Edits to a nanobody directed at Nup98-Nup96

The target was the Peptidase S59 domain of nuclear pore complex protein Nup98-Nup96 from Drosophila melanogaster.

Target sequence: RVGYYTIPSLDDLRSYLAEDGSCVVPNFTVGREGYGNVFFGKEMDVAGLNLDEIVHFRNKEIIIYPDDENKPPIGQGLNRDAQVTLDQVWPLDKTKHEAIKDPQRLLEMDWEGKLRRVCDKNDTRFIEYRPETGSWVFRVKHF

Starting nanobody, numbered sequentially along the chain: ELQLVESGGGLVQAGGSLTVSCAASGFTISRITIGWSRQAPGKERELVAGITVRGETNYADTVKGRFTISRDNAKNTLYLQMNSLKPEDTAMYYCARLGRGKIGLEGEFYWGQGTQVTVSG

Modelled complex:
Amino acid sequence: RVGYYTIPSLDDLRSYLAEDGSCVVPNFTVGREGYGNVFFGKEMDVAGLNLDEIVHFRNKEIIIYPDDENKPPIGQGLNRDAQVTLDQVWPLDKTKHEAIKDPQRLLEMDWEGKLRRVCDKNDTRFIEYRPETGSWVFRVKHF
Amino acid sequence: ELQLVESGGGLVQAGGSLTVSCAASGFTISRITIGWSRQAPGKERELVAGITVRGETNYADTVKGRFTISRDNAKNTLYLQMNSLKPEDTAMYYCARLGRGKIGLEGEFYWGQGTQVTVSG
């Protein structure tokens, strides 16, 4: 899919293949350029995962395992503790139909405070907000 | 209207057993990943047990072997059987849709109001 990437790259993942068919990778990342990424900080076996079916970045949102019938138990596959970054998350100026990107305006409207409240509502842990890229970083225990 | 309503909490002596239940309305629990979380005073909410659409279960290490999650699809009700209870199991127990769906500014994450379980030793 266009704009999607992994770290390590798909080509580099071959160096992690074991003889038993497992592919245990530290610090695995799946992302979409311009949208965000999801980072898995612990070693995990990524063998057999169909990332195109599992990972979906859309504007200001992520979906991991869109079909609950295909979602593994918590702790398996990509349904695990992860850090999510969503890029270009700015509020909309309804009058101009444009994103509000000015850091002073974002501070005055308490945009970070809004994002913290959304994290609380969604049972996620707020990490940081970078207004320059609109990057909203938070941690989830599972998907 | 979508609702998750927990019941069955109460006071129990250490070593005892208790079953909590969660009645769902507005959605079908057999079509979602659903489970139990708990929150003790001053602590973060932690996942206790979950059950997938396919019926696969998972448990926190602190409750494995003592707790059993199950569901009755005909009654649209989720259960947690808690055995060999310890004082550290004291918490507010919540059922929740564990599948997060969309994560972003507008999520699809649902919780119940909770039922209190108190284990005295």
């Amino acid at each position: 899919r266009v704009g999607y990437y992994t770290i390590p790259s798909l080509d580099d993942l071959r160096s992690y293949l074991a003889e038993d068919g497992s592919c245990v990778v530290p610090n695995f990342t799946v992302g979409r350029e311009g949208y965000g990424n999801v980072f898995f900080g612990k070693e995990m076996d990524v063998a057999g995962l169909n990332l195109d079916e599992i990972v979906h970045f859309r504007n200001k949102e992520i979906i991991i395992y869109p079909d609950d019938e295909n979602k593994p138990p918590i702790g398996q596959g990509l349904n695990r503790d992860a850090q999510v970054t969503l890029d270009q998350v700015w509020p909309l100026d309804k009058t101009k139909h444009e994103a509000i990107k000015d850091p002073q305006r974002l501070l005055e409207m308490d945009w970070e405070g809004k994002l913290r409240r959304v994290c609380d509502k969604n049972d996620t842990r707020f990490i940081e907000y970078r207004p320059e890229t609109g990057s909203w970083v938070f941690r989830v225990k599972h998907f | 209207e979508l609702q998750l309503v927990e019941s069955g909490g109460g006071l129990v002596q250490a070593g005892g057993s208790l079953t909590v239940s969660c009645a769902a309305s507005g959605f079908t629990i057999s079509r979602i990943t659903i489970g139990w979380s708990r929150q003790a005073p001053g602590k973060e909410r932690e996942l206790v047990a979950g059950i997938t659409v396919r019926g696969e279960t998972n448990y926190a290490d602190t409750v494995k072997g003592r707790f059993t999650i199950s569901r009755d699809n005909a009654k649209n009700t989720l259960y947690l059987q808690m055995n060999s209870l310890k004082p550290e199991d004291t918490a507010m127990y919540y059922c929740a849709r564990l599948g997060r769906g969309k994560i972003g500014l507008e999520g699809e994450f649902y919780w119940g109001q909770g039922t209190q379980v108190t284990v005295s030793g």

All structures and outcomes were computed, not measured, with each effect judged by comparing predicted interfaces.

The first step made p.Val53Ser in CDR2, where the valine's contacts were unknown because the starting nanobody had no reliable placement on the target. The edit was predicted to be tolerated, without benefit. Placement stayed uncertain, and the start remained the working design.

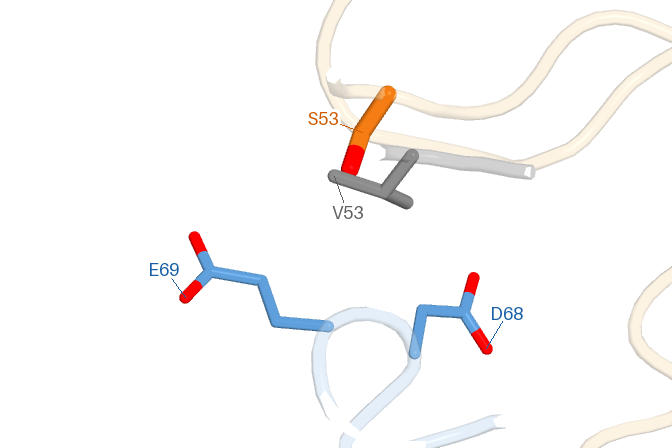
Edit p.Val53Ser, with the old side chain in gray, the new one in orange and target Asp68 and Glu69 in blue. The close-ups each come from a single predicted structure, whose polar contacts are dashed; only those that persist from model to model count as bonds in the text.

Step 2 combined p.Lys102Ile and p.Leu105Tyr in CDR3, again with no known contacts. The variant came out behind in the prediction and was dropped. It too lacked a dependable pose, so contacts could not explain why.

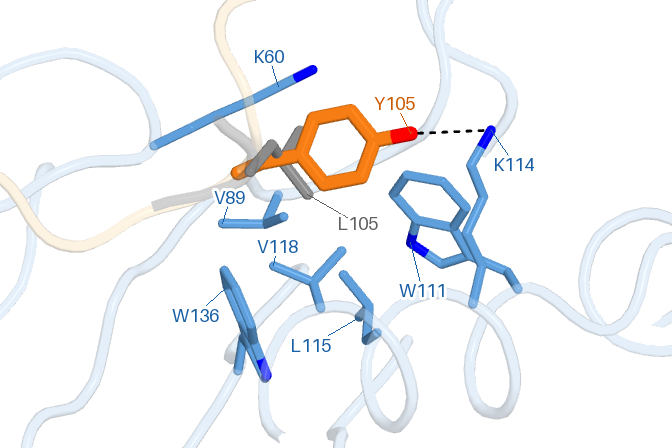
Edit p.Leu105Tyr among target residues including Val89, Trp111 and Trp136.

Step 3 paired p.Ile32Arg in CDR1 with p.Arg54Lys in CDR2, neither old residue having an identifiable partner. This gave a better predicted binder, which became the working design. A pose emerged in which Arg32 grazed target Asp68 and Lys54 grazed target Glu69. A polar residue may have suited this acidic loop better than isoleucine, although the step did not separate the edits.

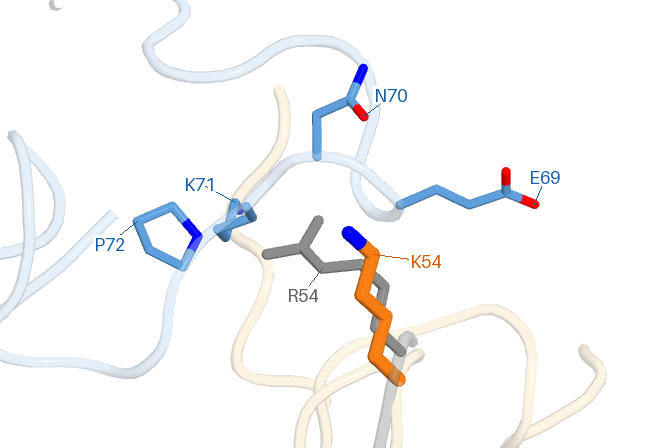
Edit p.Arg54Lys beside target Glu69, Asn70, Lys71 and Pro72.

In step 4, p.Gly107Pro replaced a CDR3 glycine that lightly touched target Asn122. The variant came out about level in the prediction and was not kept. Pro107 rested against target Lys121 and binder Lys102 gained a salt bridge to target Glu61, but lost hydrogen bonds to target Asp68, Lys141 and His142 perhaps offset this.

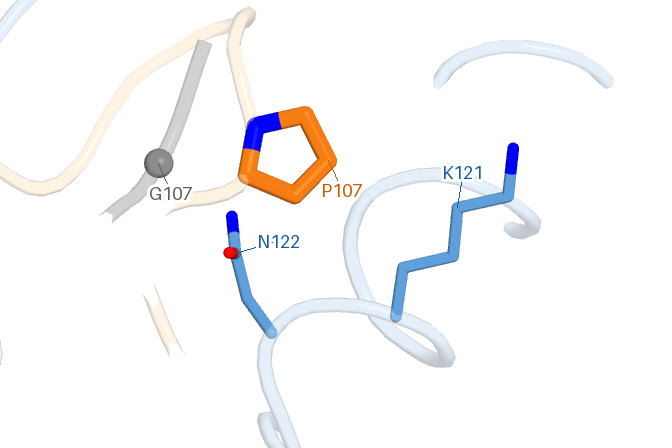
Edit p.Gly107Pro with target Lys121 and Asn122.

Step 5 introduced p.Arg100Tyr and p.Gly101Val in CDR3. Arg100 had hydrogen-bonded to the target backbone at Asn122, Asp123 and His142, lain against His142 and Phe143, and paired its main chain with that of Phe143. Gly101 had skimmed target Ile62, Ile63 and Lys71. The pair was predicted to be damaging and was discarded. The pose became uncertain, possibly because tyrosine could not reproduce arginine's hydrogen bonding or because valine crowded the target strand.

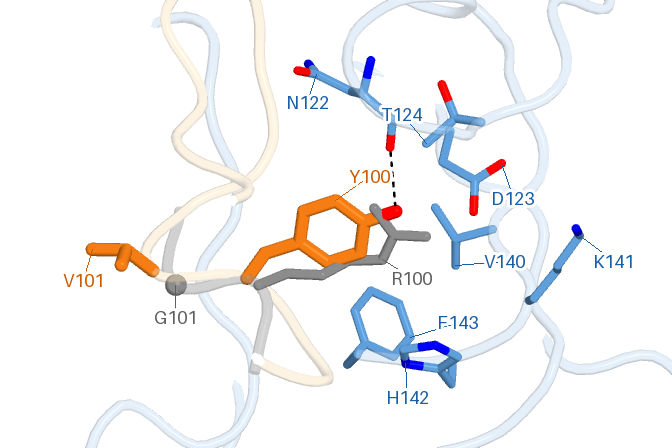
Edits p.Arg100Tyr and p.Gly101Val with target residues including Asn122, Asp123, His142 and Phe143.

Step 6, p.Gly99Leu, changed a CDR3 glycine in marginal contact with target Asp68, Lys71 and Phe143. The result was a far poorer predicted binder, so glycine stayed. No reliable placement remained, suggesting that a bulky nonpolar group fitted badly beside these charged residues.

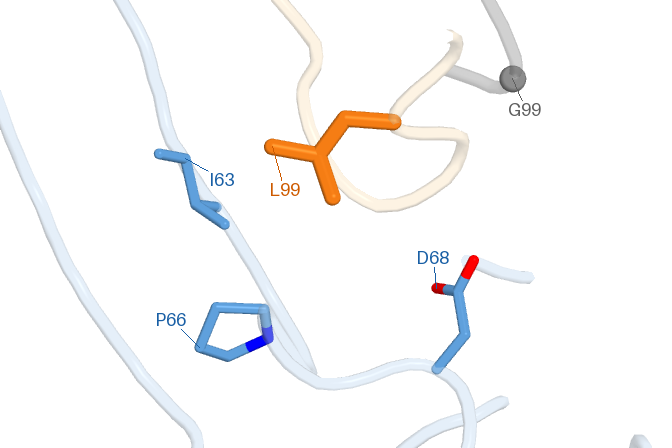
Edit p.Gly99Leu near target Ile63, Pro66 and Asp68, with the old binder superposed on the new pose.

Step 7 made p.Gly104Val in CDR3, where the glycine backbone had hydrogen-bonded to target Asn122. The variant came out far behind in the prediction and was set aside. It could not be placed with confidence; the loop may have needed glycine's compactness or backbone freedom.

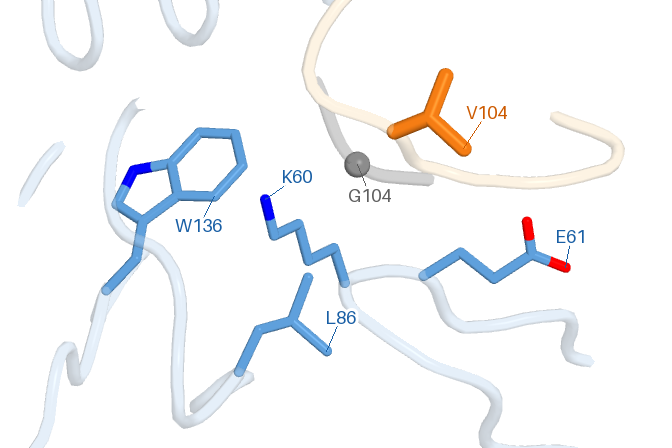
Edit p.Gly104Val with target Lys60, Glu61, Leu86 and Trp136.

In step 8, p.Arg32Ile restored the starting residue where arginine had brushed target Asp68. The reversion was predicted to be damaging, and Arg32 was retained. The pose was lost despite Lys54, indicating that position 32 had contributed in step 3, plausibly through its polarity.

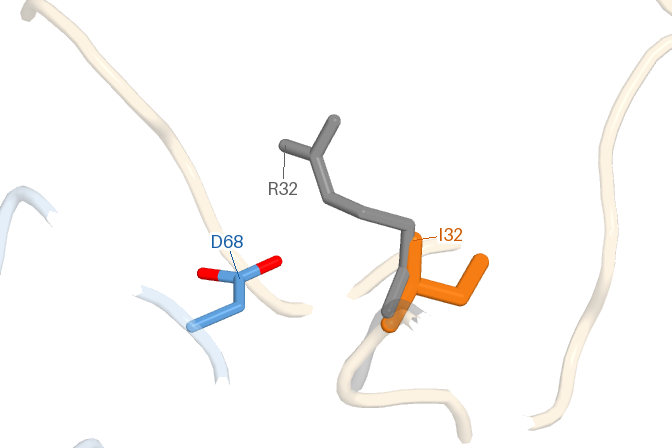
Edit p.Arg32Ile beside target Asp68.

Step 9 combined p.Gly104Trp and p.Gly107Thr, at glycines that respectively hydrogen-bonded to and grazed target Asn122. This much poorer predicted binder was rejected. Its placement was unresolved. Since position 107 had accepted proline while position 104 had not accepted valine, the tryptophan was the likelier cause.

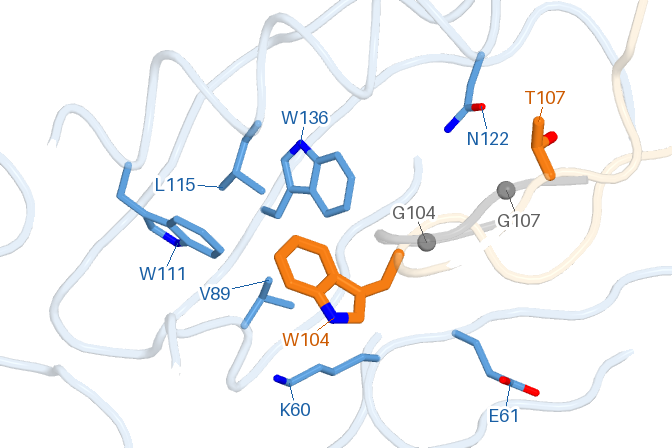
Edits p.Gly104Trp and p.Gly107Thr with target residues including Glu61, Trp111, Asn122 and Trp136.

Step 10 made p.Arg100Ser and p.Gly107Ser, replacing the arginine bonded to the target backbone and the glycine near target Asn122. The pair came out behind in the prediction and was dropped. Ser107 hydrogen-bonded to that asparagine, but Ser100 only skimmed target Ile63 to Pro66 and Lys71, and binder Leu105 no longer packed against target Trp111. Serine was probably too short to anchor the loop as arginine had.

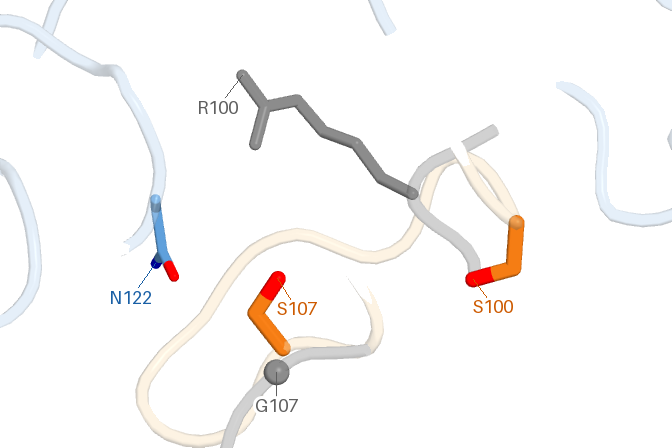
Edits p.Arg100Ser and p.Gly107Ser with target Asn122, the old binder overlaid on the new pose.

Step 11, p.Gly99Ser, returned to the glycine lying loosely by target Asp68, Lys71 and Phe143. The edit was predicted to be advantageous and entered the working design. Ser99 hydrogen-bonded to Asp68, while binder Thr33 gave up its bond to that residue. A small hydroxyl group apparently suited the carboxylate where leucine had not.

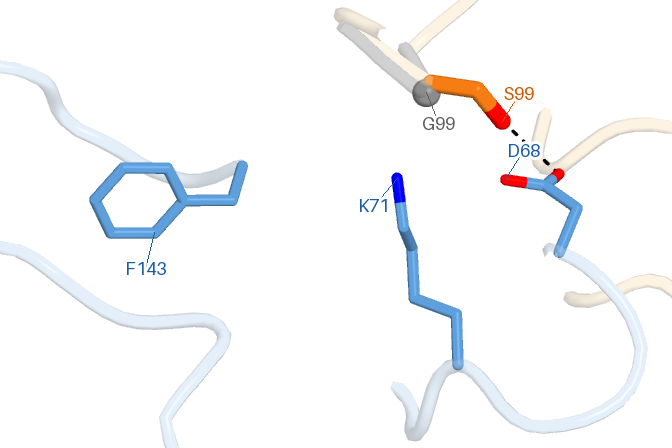
Edit p.Gly99Ser with target Asp68, Lys71 and Phe143.

Step 12 joined p.Val53Ser with p.Leu105Pro. Val53 had rested against target Asp68 and Glu69, and Leu105 against target Val89, Trp111 and Trp136. The variant fell far behind in the prediction and was discarded. No dependable pose survived. Proline may have distorted CDR3 and removed hydrophobic packing, but Ser53 could also have contributed, having been tolerated only before a pose existed.

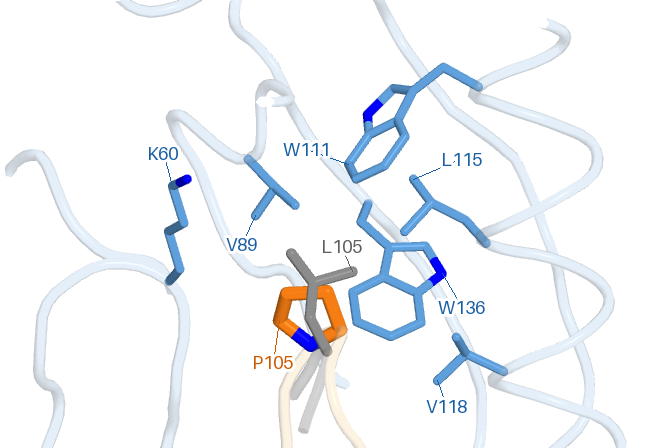
Edit p.Leu105Pro among target residues including Val89, Trp111 and Trp136.

In step 13, p.Val53Gln and p.Phe109Leu replaced the same valine and a CDR3 ring lying against target Asn122, Asp123 and His142. Together they were predicted to be severely damaging, and neither was kept. The binder's position became unclear, perhaps through loss of the compact valine, the flat ring or both.

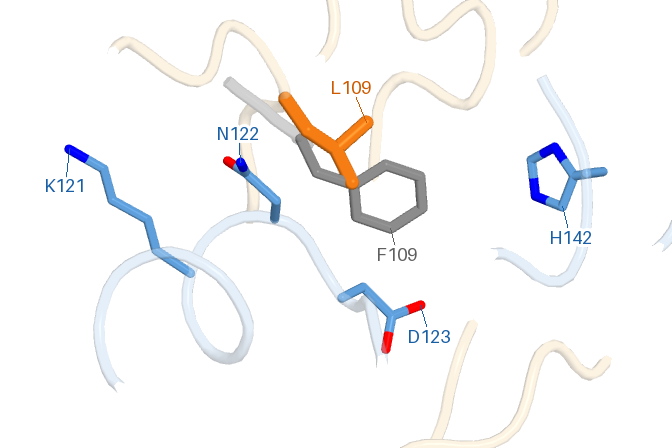
Edit p.Phe109Leu with target Lys121, Asn122, Asp123 and His142.

Step 14 made p.Arg32Thr and p.Gly107Ala. Arg32 had only brushed target Asp68, and the Gly107 backbone by then hydrogen-bonded to target Asn122. The variant came out ahead in the prediction and became the working design. Thr32 hydrogen-bonded to Asp68 and Ala107 kept the backbone bond, while new bonds linked binder Ser99 to target Lys71 and the binder's Glu108 backbone to Asn122. Threonine's short polar group or a stiffer CDR3 could have been responsible.

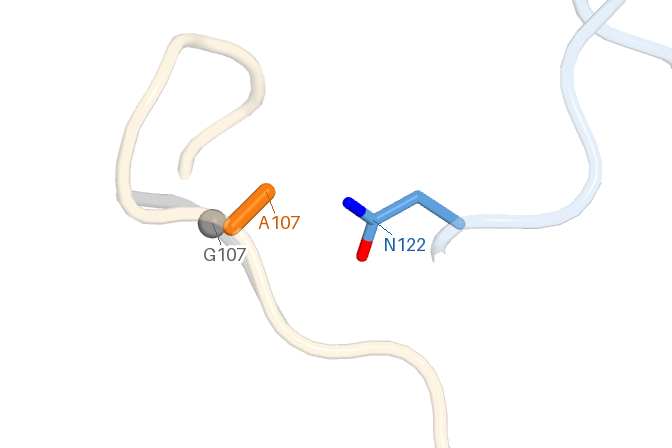
Edit p.Gly107Ala beside target Asn122.

Step 15 combined p.Asn58Lys in CDR2 with p.Phe109Pro. Asn58 had leaned on target Ile74, and Phe109 had supplemented its ring contacts with a backbone hydrogen bond to target Asn122. A far poorer predicted binder resulted and was dropped. It had no trustworthy pose. Proline lacks both an aromatic ring and an amide hydrogen, a plausible cause, though the lysine's share was unknown.

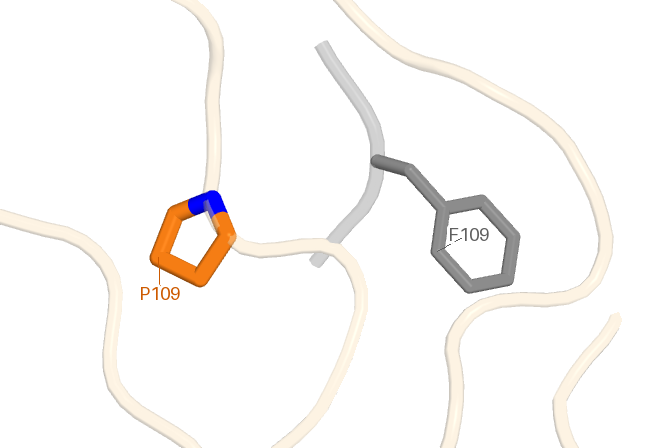
Edit p.Phe109Pro, with the old binder superposed on the new pose and no target residue near enough to draw.

Step 16, p.Ser99Trp, replaced the serine bonded to target Asp68 and Lys71. The prediction put this variant behind, and serine stayed. Trp99 hydrogen-bonded to the target's Tyr65 backbone and lay against Pro66 and Asp68, but binder Leu98 and Arg100 lost interactions with target His142. Accommodating the large ring probably displaced these neighbors.

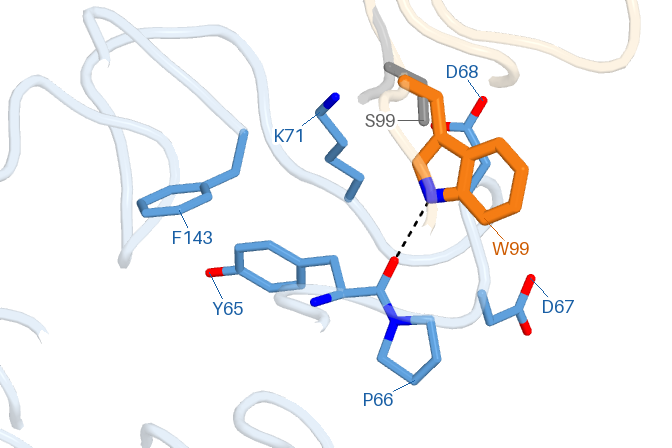
Edit p.Ser99Trp with target residues including Tyr65, Pro66, Asp68 and Lys71.

Step 17 made p.Phe109Tyr at the ring contacting target Asn122, Asp123 and His142. This was a better predicted binder and became the working design. Tyr109 preserved the packing and backbone bond and added a hydrogen bond to His142, so its hydroxyl likely explained the gain.

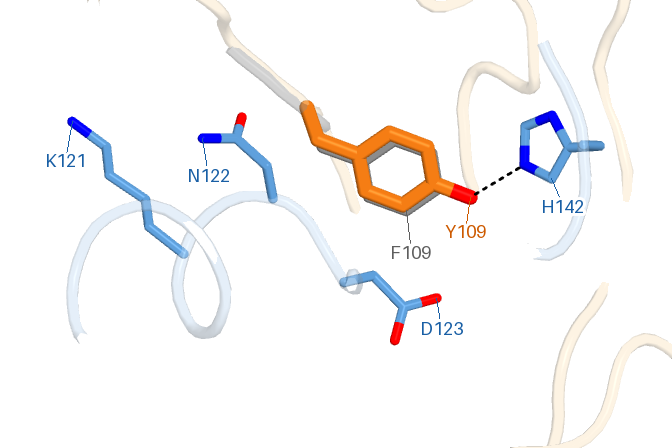
Edit p.Phe109Tyr with target Lys121, Asn122, Asp123 and His142.

Step 18 paired p.Ser99Trp with p.Ala107His, where serine had bonded to target Asp68 and Lys71 and alanine now only grazed Asn122. The combination was predicted to be damaging and was not adopted. Trp99 lay against Asp68 and His107 engaged target Lys121 and Asn122, but binder Leu98 lost interactions with target Ile74 and His142. The resemblance to step 16 pointed to the tryptophan.

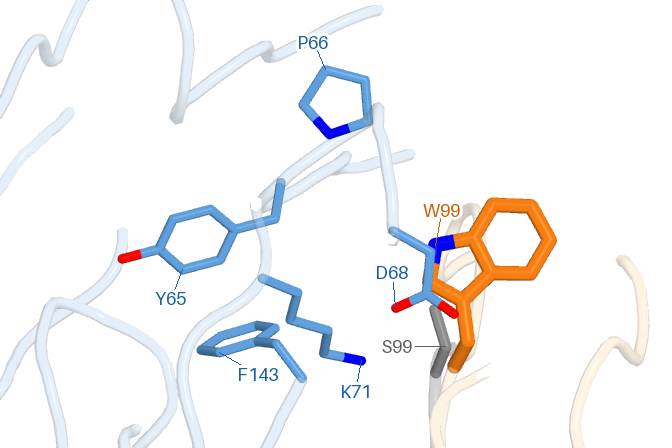
Edit p.Ser99Trp near target Tyr65, Pro66, Asp68, Lys71 and Phe143.

Step 19 introduced p.Val53Asn and p.Lys54Leu. Val53 had packed against target Asp68 and Glu69, while Lys54 had skimmed Glu69 and Asn70. The variant came out far behind in the prediction and was rejected. Asn53 made only glancing contact, Leu54 had no consistent partner, and binder Leu47 and Thr52 lost their packing. Losing valine's fit or lysine's charge may have loosened CDR2 from the acidic loop.

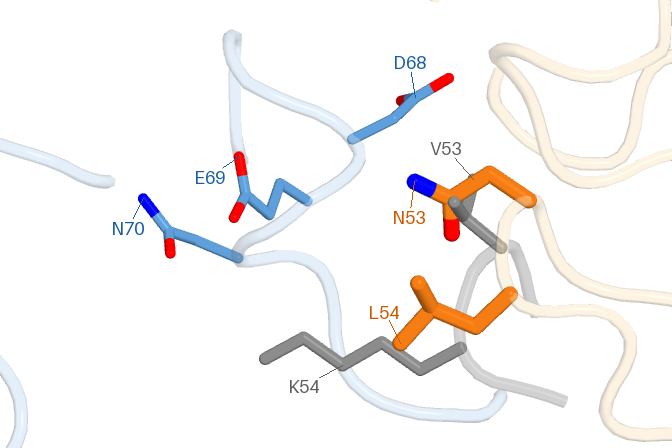
Edits p.Val53Asn and p.Lys54Leu with target Asp68, Glu69 and Asn70.

The best design overall was that of step 17, which differed from the start by p.Ile32Thr, p.Arg54Lys, p.Gly99Ser, p.Gly107Ala and p.Phe109Tyr. It was a far better predicted binder than the start, with an interface modelled at moderate confidence.

Final sequence: ELQLVESGGGLVQAGGSLTVSCAASGFTISRTTIGWSRQAPGKERELVAGITVKGETNYADTVKGRFTISRDNAKNTLYLQMNSLKPEDTAMYYCARLSRGKIGLEAEYYWGQGTQVTVSG

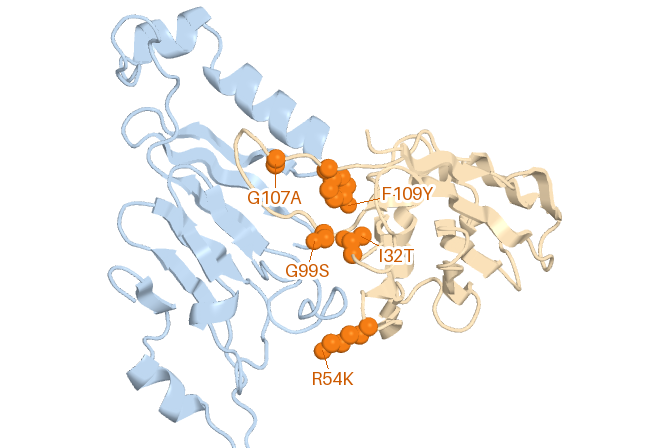
The final complex, with the target pale blue, the binder pale orange and side chains differing from the start as orange spheres.

Against this target, the predictions favored an interface carried mainly by CDR3. Binder Arg100 bonded to the target backbone at Asn122, Asp123 and His142, and Tyr109 offered the same region an aromatic ring and a hydroxyl. Hydrophobic binder residues supplied packing: Leu98 against target Ile74 and His142, Ile103 along the target strand at Ile62, and Leu105 against target Val89, Trp111 and Trp136. Target Asp68 was best served by small hydroxyl side chains at binder positions 32 and 99, with Val53 packed alongside.

The predictions disfavored isoleucine at binder position 32, bulky residues at 99 and larger replacements for Gly104, whereas position 107 appeared more permissive. They also argued for keeping Val53, Arg100, Leu105 and an aromatic residue at 109, although that evidence came from paired edits. New contacts brought no predicted benefit when they displaced the binder's existing interactions with target His142.